Client: The target is a histidine kinase from Segatella, possibly a single domain of it: MIRVFQTFLDKRNIPSSFVDEQRTMLHFTIDNINYLFSYNFNEDPVYVRIIIPNAGEVDLDKPEAVRMLYDLTNTYKVGKAYAANGQVWFSTEAFIYIKEEVDPLFQRMIQVLHDMLNQYRLKYNGSKSK

The starting binder is a nanobody, numbered sequentially along its chain: QVQLVESGGGLVQAGGSLRLSCAASGFISGTLLAAWYRQAPGKEREWVAAIFMINGSTRYADSVKGRFTISRDNAKNTVYLQMNSLKPEDTAVYYCNVVTINSSGRLERYWGQGTQVTVSA

Predicted complex (target, then binder):
């Protein structure tokens, strides 16, 4: 699966690099947005995850932070917003039962994350255009 | 400037235990994973264990699986390696490694100086 995703990126001239020694996680950038692709070996069905890491600071001790994560997760199909290491992360995940071309799936997964990030920045992050 | 500092190494008899610590001297933004590597004299450095920030999942080299446990304490910004049932072949310098992604989208890798672990027969 990792090489299938690398081919998807290569077709779009998007360079990538492995994050980990075991080559289970790729980093890539689209329009200055950082993405990760994660794949676990020997899973059946195949499980893949695309992630936007470190989208902004978050303090889970604040009720408004928990509500924000809930609202983002509840708004987007198959998208999750959560906190890791004091940062907001977005992910979308899929089980792949049919190992045919998955190109449209990967495009949709990236689009979900892009939309989640834009909503986060617009409503909750201080980088608003106004 | 961020520095990683390993501690907890030493001399221990086979079958014994040690706990290594890796502390950062400053804030590291954008951490994706932390890992332990080791290098015996005259050998190539080898990966030992990793912990991923996304969900705390862990991975281990086959040679240490079931004996070593990687963990982290976010409040103390510290990564640990609990080493049990130590063998003479575990003798090496152990290095902490942290991988981050910075604000300009570049992967950065931080290494500590290493801590010596010596396991006597």
């Amino acid at each position: 699966m990792i090489r299938v995703f690398q081919t998807f990126l290569d077709k779009r001239n998007i360079p990538s690099s492995f994050v980990d020694e075991q080559r289970t996680m790729l980093h890539f950038t689209i329009d200055n947005i950082n993405y990760l692709f994660s794949y676990n070996f020997n899973e059946d069905p195949v499980y893949v995850r695309i992630i936007i890491p470190n989208a902004g600071e978050v303090d889970l001790d604040k009720p408004e932070a928990v509500r924000m994560l809930y609202d983002l997760t509840n708004t987007y199909k198959v998208g999750k917003a959560y906190a890791a290491n004091g940062q907001v992360w977005f992910s979308t995940e899929a089980f792949i039962y049919i190992k045919e071309e998955v190109d449209p799936l990967f495009q949709r997964m990236i689009q979900v994350l892009h939309d989640m990030l834009n909503q986060y920045r617009l409503k909750y992050n201080g980088s608003k255009s106004k | 400037q961020v520095q990683l500092v390993e501690s907890g190494g030493g001399l221990v008899q086979a079958g014994g235990s040690l706990r290594l610590s890796c502390a950062a001297s400053g804030f590291i933004s954008g951490t994706l994973l932390a890992a332990w590597y080791r290098q015996a004299p005259g050998k190539e450095r080898e990966w030992v264990a990793a912990i991923f920030m996304i969900n705390g999942s862990t991975r281990y080299a086959d040679s240490v699986k079931g004996r070593f446990t990687i963990s982290r304490d976010n409040a103390k910004n510290t990564v640990y390696l609990q080493m049990n049932s130590l063998k003479p072949e575990d003798t090496a310098v152990y290095y902490c490694n942290v991988v981050t992604i910075n604000s300009s989208g570049r992967l950065e890798r931080y290494w500590g100086q290493g801590t010596q672990v010596t396991v006597s027969a």

How does it sit?

Consultant: All structures and outcomes here come from computation, not experiment. The binder's CDR1 lays L32 against target V19, L36 and P53, and L33 against V19 and D20. In CDR2, F52 meets target D20 and M25, while I54 rests on R49, I51 and W89. CDR3 puts I101 on target H27 and N34, and L107 on V19 and H27. Framework residues Y37 and W47 meet the target's E21–Q22 loop. Each step is compared with the best design so far, the incumbent.

Client: Does I54V/I101R strengthen the binder's hold on the target?

Consultant: No, predicted binding gets far weaker, and no reliable pose emerges. Valine shortens the CDR2 side chain on target R49, I51 and W89, while arginine puts a long, charged group beside H27 and N34. Either could be responsible.

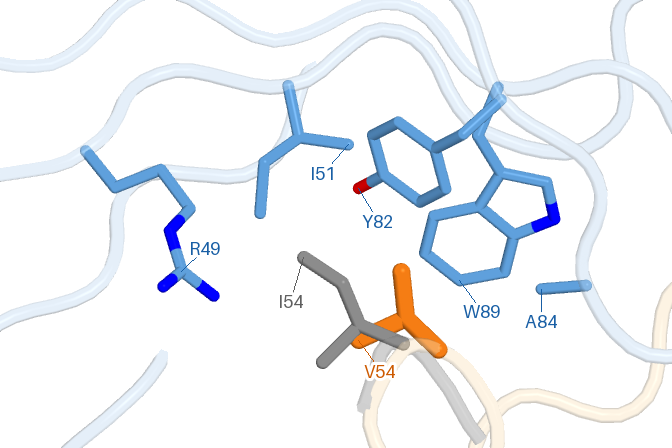
I54V overlaid on the earlier pose near target R49, I51 and W89, with the old side chain gray, the new one orange and target residues blue. Each close-up shows one of several predicted models, with close polar atoms joined by dashes; some don't hold up in repeat predictions, and the text doesn't count them.

Client: Is L32A/G105Y a stronger or weaker binder than the incumbent?

Consultant: Much weaker, by prediction, again without a settled pose. Alanine removes most of the side chain covering target V19, L36 and P53. Tyrosine adds a large ring in CDR3, where glycine only grazes target H27, T29 and N34. Lost packing and crowding are both plausible.

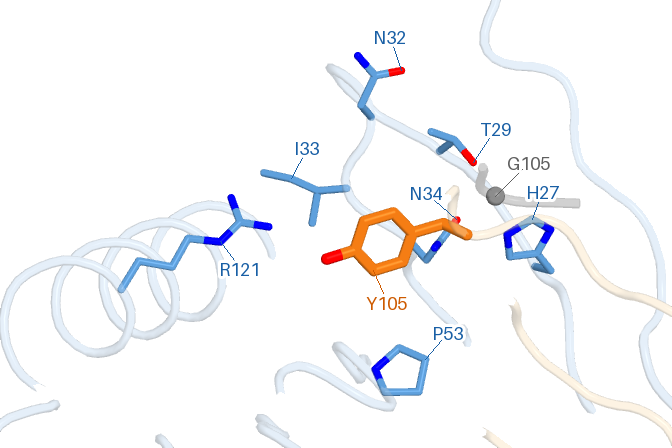
G105Y overlaid on the earlier pose near target H27, T29 and N34.

Client: Does A34M/G105H show enhanced affinity?

Consultant: Yes, computed affinity is enhanced, and this becomes the incumbent. H105 lies against target T29 and N32 and hydrogen-bonds to N34, as does the backbone of binder N102. A polar ring suits that polar patch. Binder position 34, in CDR1, has no lasting target contact before or after, though methionine could help indirectly.

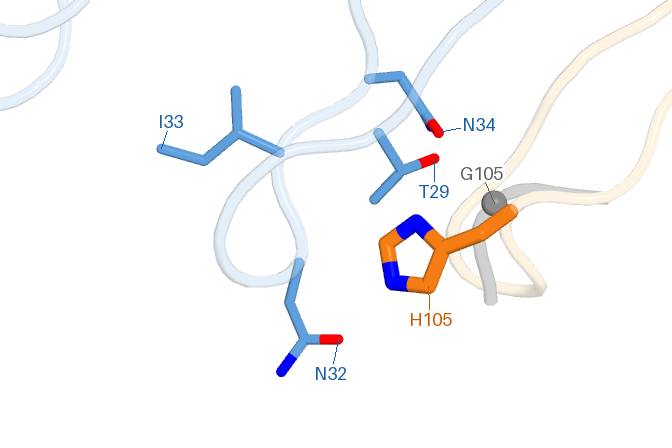
G105H beside target T29, N32 and N34.

Client: Does I54V/H105D strengthen the hold?

Consultant: No, modelled binding falls sharply and the placement becomes uncertain. Aspartate replaces the ring on target T29, N32 and N34 with a short, charged group, and valine again trims position 54. Their effects can't be separated here.

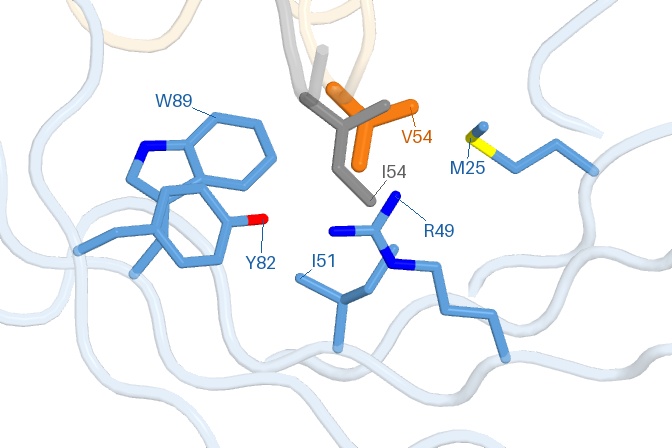
I54V beside target R49, I51 and W89.

Client: Is I54M/R109F stronger or weaker?

Consultant: Far weaker in the prediction, with no dependable pose. Methionine puts a longer, flexible chain by target W89. In CDR3, phenylalanine cannot make arginine's hydrogen bonds to the backbone of target F18 and V19. Neither change can be singled out.

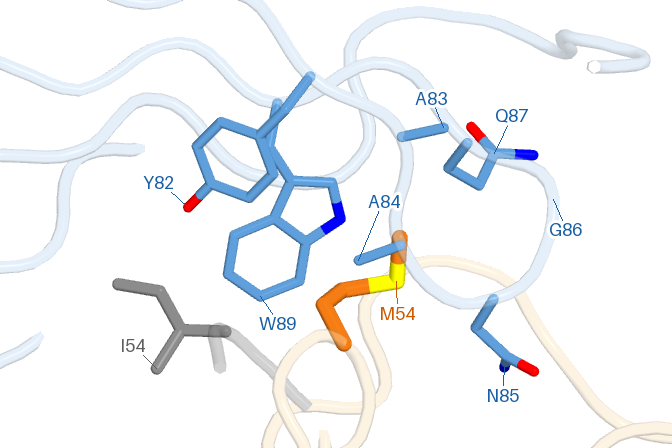
I54M overlaid on the earlier pose near target Y82, A84 and W89.

Client: Does L33V enhance affinity?

Consultant: No, predicted affinity is comparable, so the incumbent stays. Leucine rests on target V19 and D20, whereas valine just brushes V19. Binder L32 loses contact with target W89 and binder N102 loses its hydrogen bond, but binder R72 gains one to target N85. These shifts may roughly cancel.

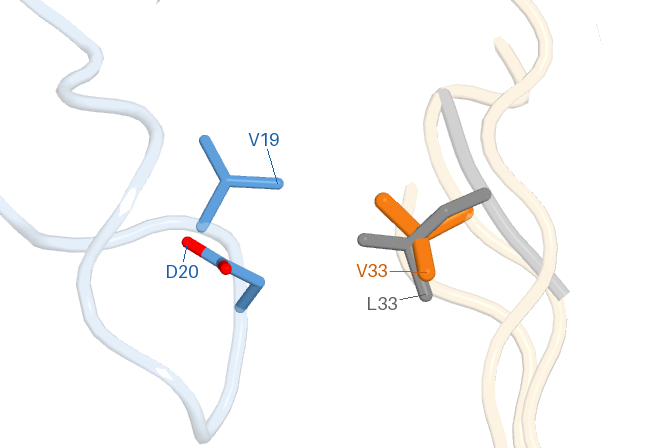
L33V beside target V19 and D20.

Client: Does R106K/R109H strengthen the hold?

Consultant: Yes, it strengthens predicted binding, and both CDR3 changes carry forward. The contacts don't explain why. K106 skims target H27, where arginine makes no steady contact, and H109 gives up the hydrogen bonds to target F18 and V19. The binder's L32 contact with target W89 and its N102 hydrogen bond also go. R109's bonds appear dispensable, at least in this pairing.

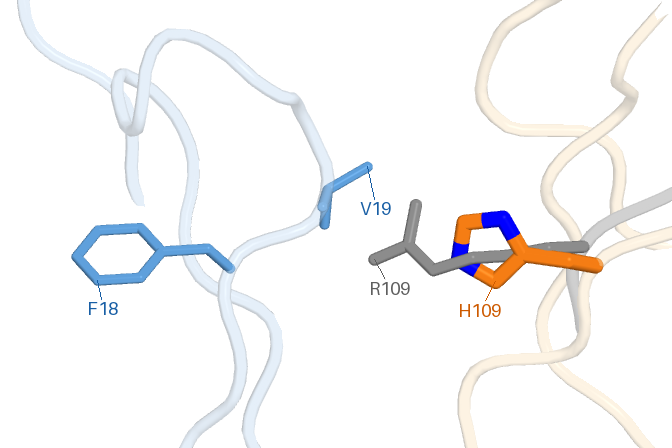
R109H beside target F18 and V19.

Client: Is F52L/L107T stronger or weaker?

Consultant: It is predicted to be much weaker. L52 keeps target M25 but loses D20, and T107 keeps V19 and H27 but loses S17. Binder I54 trades packing against target Y82 for a backbone hydrogen bond to it. Both replacements are smaller, so reduced coverage is a likely cause.

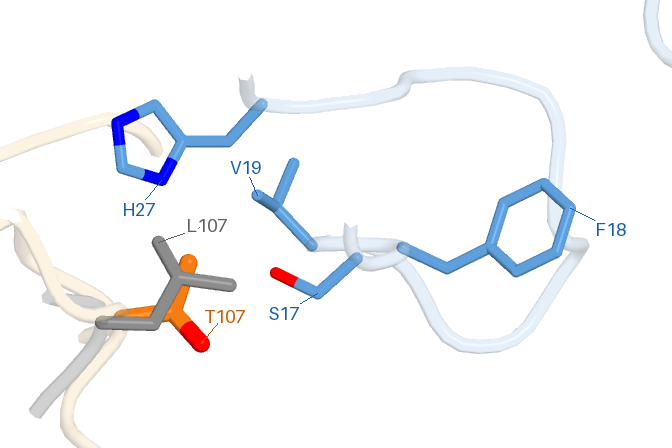
L107T beside target S17, V19 and H27.

Client: Does S57E/H105G enhance affinity?

Consultant: No, computed affinity is diminished. In CDR2, E57 forms a salt bridge with target R49, where serine has no stable contact. But glycine surrenders histidine's packing on target T29, N32 and N34 and its hydrogen bond, and binder L107 slips off target S17. Those losses probably outweigh the bridge.

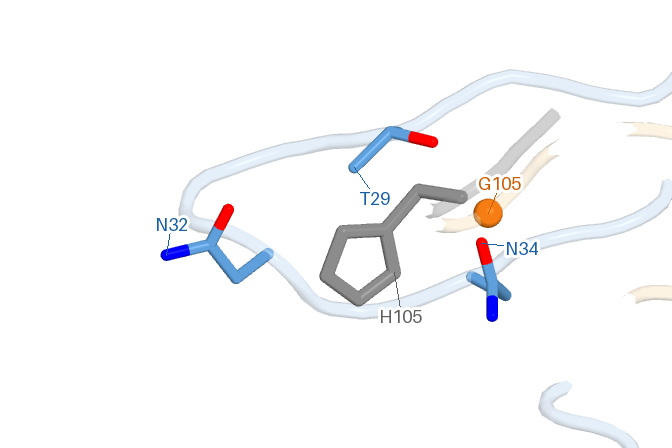
H105G beside target T29, N32 and N34.

Client: Does L33I strengthen the hold?

Consultant: No, modelled binding gets weaker. Isoleucine touches target V19 and D20 just as leucine does. Elsewhere, binder L32 regains target W89 while binder I54 loses target Y82. The contacts offer no clear explanation, and side-chain branching alone won't do, since similarly branched valine is tolerated.

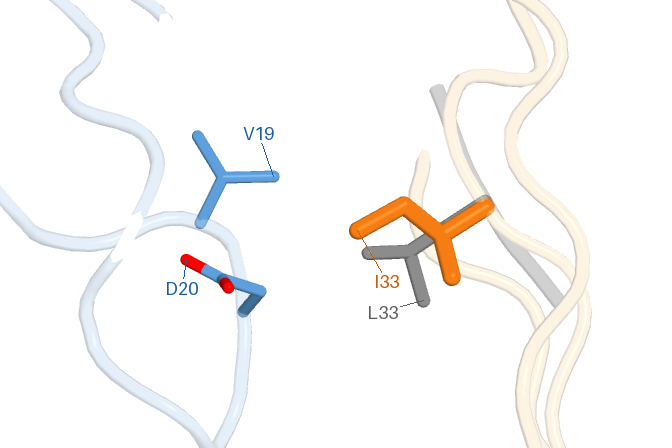
L33I beside target V19 and D20.

Client: Is M53V/I54V stronger or weaker?

Consultant: Neither, it is predicted to be about on par, and the incumbent stays. In CDR2, V53 keeps target W89 and swaps N85 for A84. V54 keeps target I51 and W89 but loses R49 and Y82. Valine can therefore work at 54, which suggests the earlier I54V losses owe something to the partner changes or the surrounding sequence.

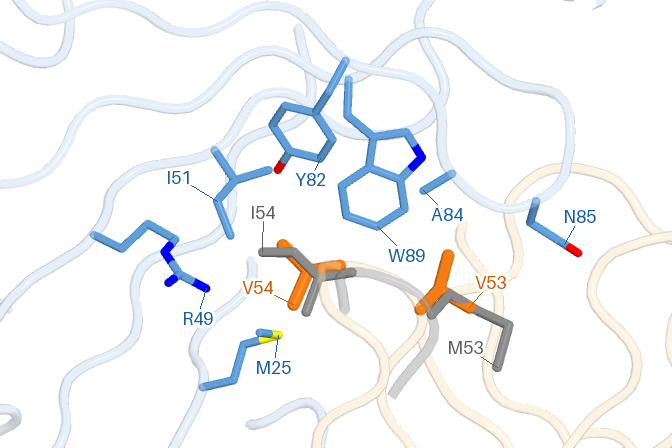
M53V and I54V beside target I51, A84 and W89.

Client: Does I54E enhance affinity?

Consultant: Yes, predicted affinity is enhanced, giving a new incumbent. Isoleucine only packs against target R49, I51, Y82 and W89. Glutamate loses I51 but forms a salt bridge with R49 and a hydrogen bond to Y82, while still lying against Y82 and W89. It seems to suit both sides of this site, with carbons for the rings and a carboxylate for the polar groups. Binder Y37 also gains packing on target E21, while binder M53 leaves W89.

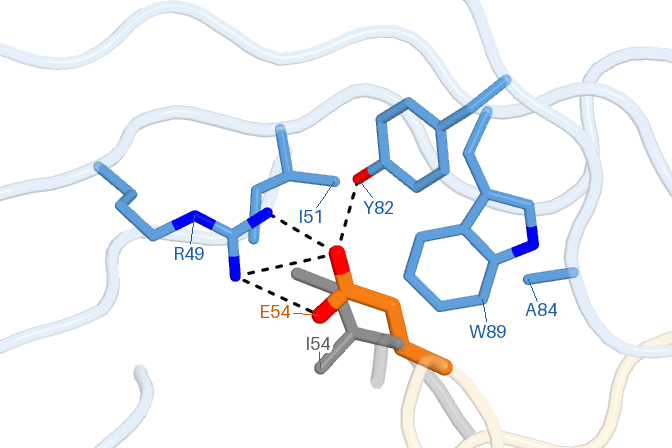
I54E beside target R49, Y82 and W89.

Client: Does L107D strengthen the hold?

Consultant: No, computed binding gets far weaker, and no convincing pose remains. Leucine covers target S17, V19 and H27. Aspartate probably pays to bury its charge against V19 while offering little nonpolar surface in return.

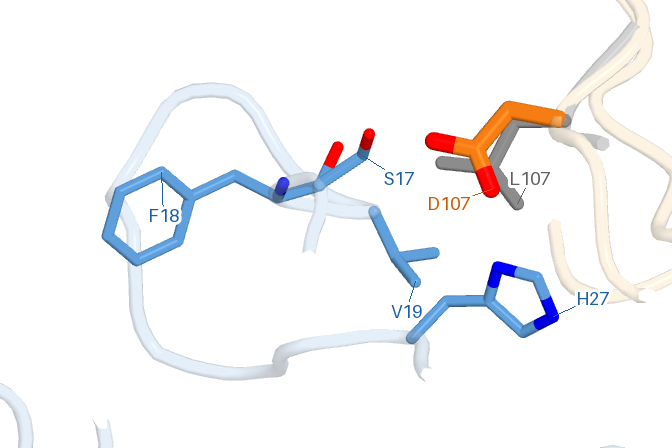
L107D overlaid on the earlier pose near target S17, V19 and H27.

Client: Is F52Q/L107I stronger or weaker?

Consultant: Weaker, according to the prediction. Q52 loses target D20 and scarcely reaches M25, and I107 keeps only H27. The framework loosens too: binder Y37 stops packing against target E21, and binder Y60 loses its backbone hydrogen bond to Q22. Shape may matter at both changed positions, but neither is isolated.

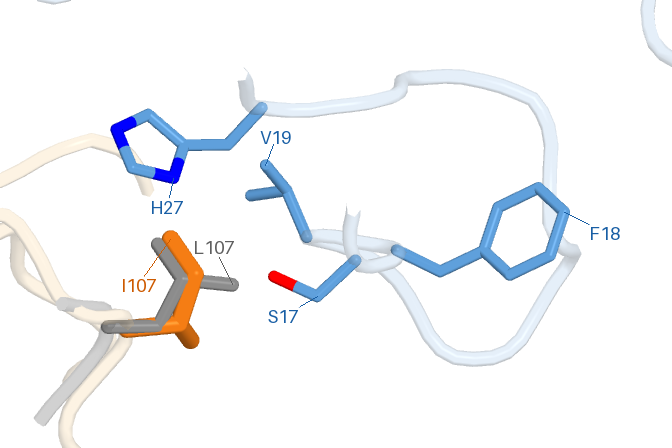
L107I beside target S17, V19 and H27.

Client: Does L32E enhance affinity?

Consultant: No, modelled affinity is greatly diminished. Glutamate keeps target P53 and adds a hydrogen bond to target N54, but abandons V19 and L36. Binder Y37 also loses its packing on target E21. One hydrogen bond apparently cannot repay leaving that hydrophobic patch uncovered.

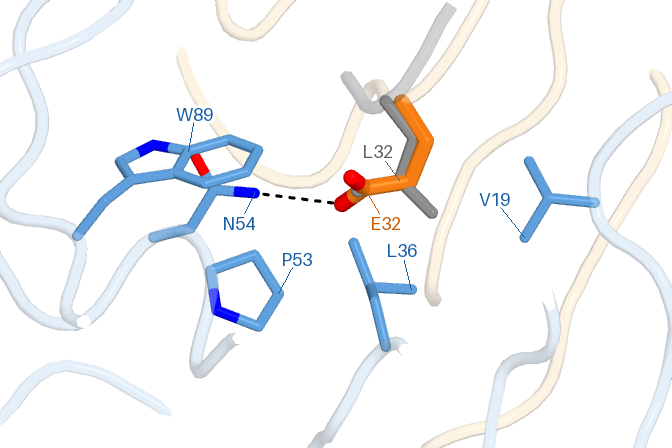
L32E beside target V19, L36, P53 and N54.

Client: Does E54W/V99P strengthen the hold?

Consultant: No, predicted binding gets far weaker. Tryptophan lies against target R49 and W89 but forfeits the salt bridge and the Y82 hydrogen bond. In CDR3, proline sits closer to target V19 than valine does, though it may strain the backbone. The interface also shifts: binder R59 leaves target Q22 for D20 and T24, binder F52 loses D20, and binder Y60 loses Q22. Either change could contribute.

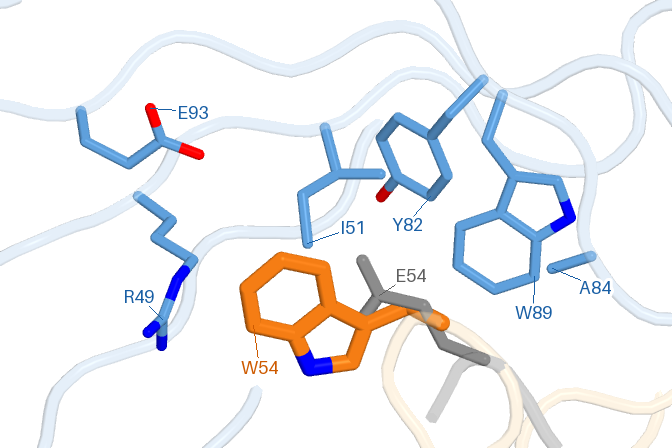
E54W beside target R49, Y82 and W89.

Client: Which design comes out best overall?

Consultant: The one carrying A34M/I54E/G105H/R106K/R109H. It is predicted to bind far better than the start, with a confidently modelled interface: QVQLVESGGGLVQAGGSLRLSCAASGFISGTLLMAWYRQAPGKEREWVAAIFMENGSTRYADSVKGRFTISRDNAKNTVYLQMNSLKPEDTAVYYCNVVTINSSHKLEHYWGQGTQVTVSA

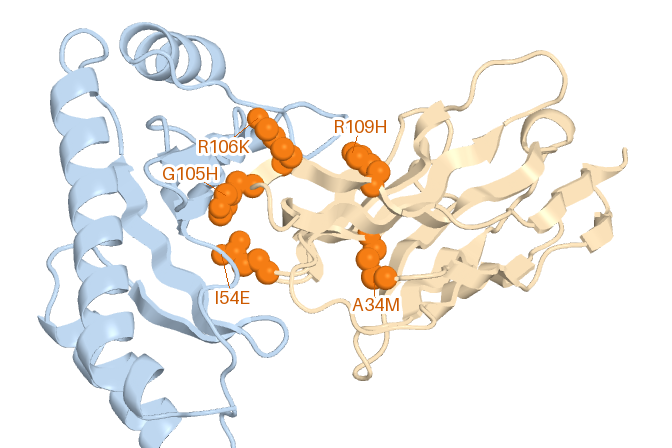
The final complex, with the target pale blue, the binder pale orange and side chains that differ from the start as orange spheres.

Client: So what does this target want from a binder?

Consultant: The predictions favor a hydrophobic center with well-matched polar groups around it. Binder L32 covers target V19, L36 and P53, and binder L107 covers S17, V19 and H27. Avoid acidic side chains at either position, since each is very costly on its own. At binder 33, leucine or valine fares better than isoleucine.

Glutamate is favored at binder 54, where it reaches target R49 and Y82. Histidine is favored at 105, against target T29, N32 and N34, and phenylalanine at 52, against D20 and M25, though the evidence for those two comes from paired changes. The best design also keeps I101 on target H27 and N34, and Y37, W47, R59 and Y60 along the target's E21–Q22 loop. Be wary of gaining a hydrogen bond or salt bridge at the expense of existing packing: the predictions favor a charge that finds a partner while keeping most of that packing.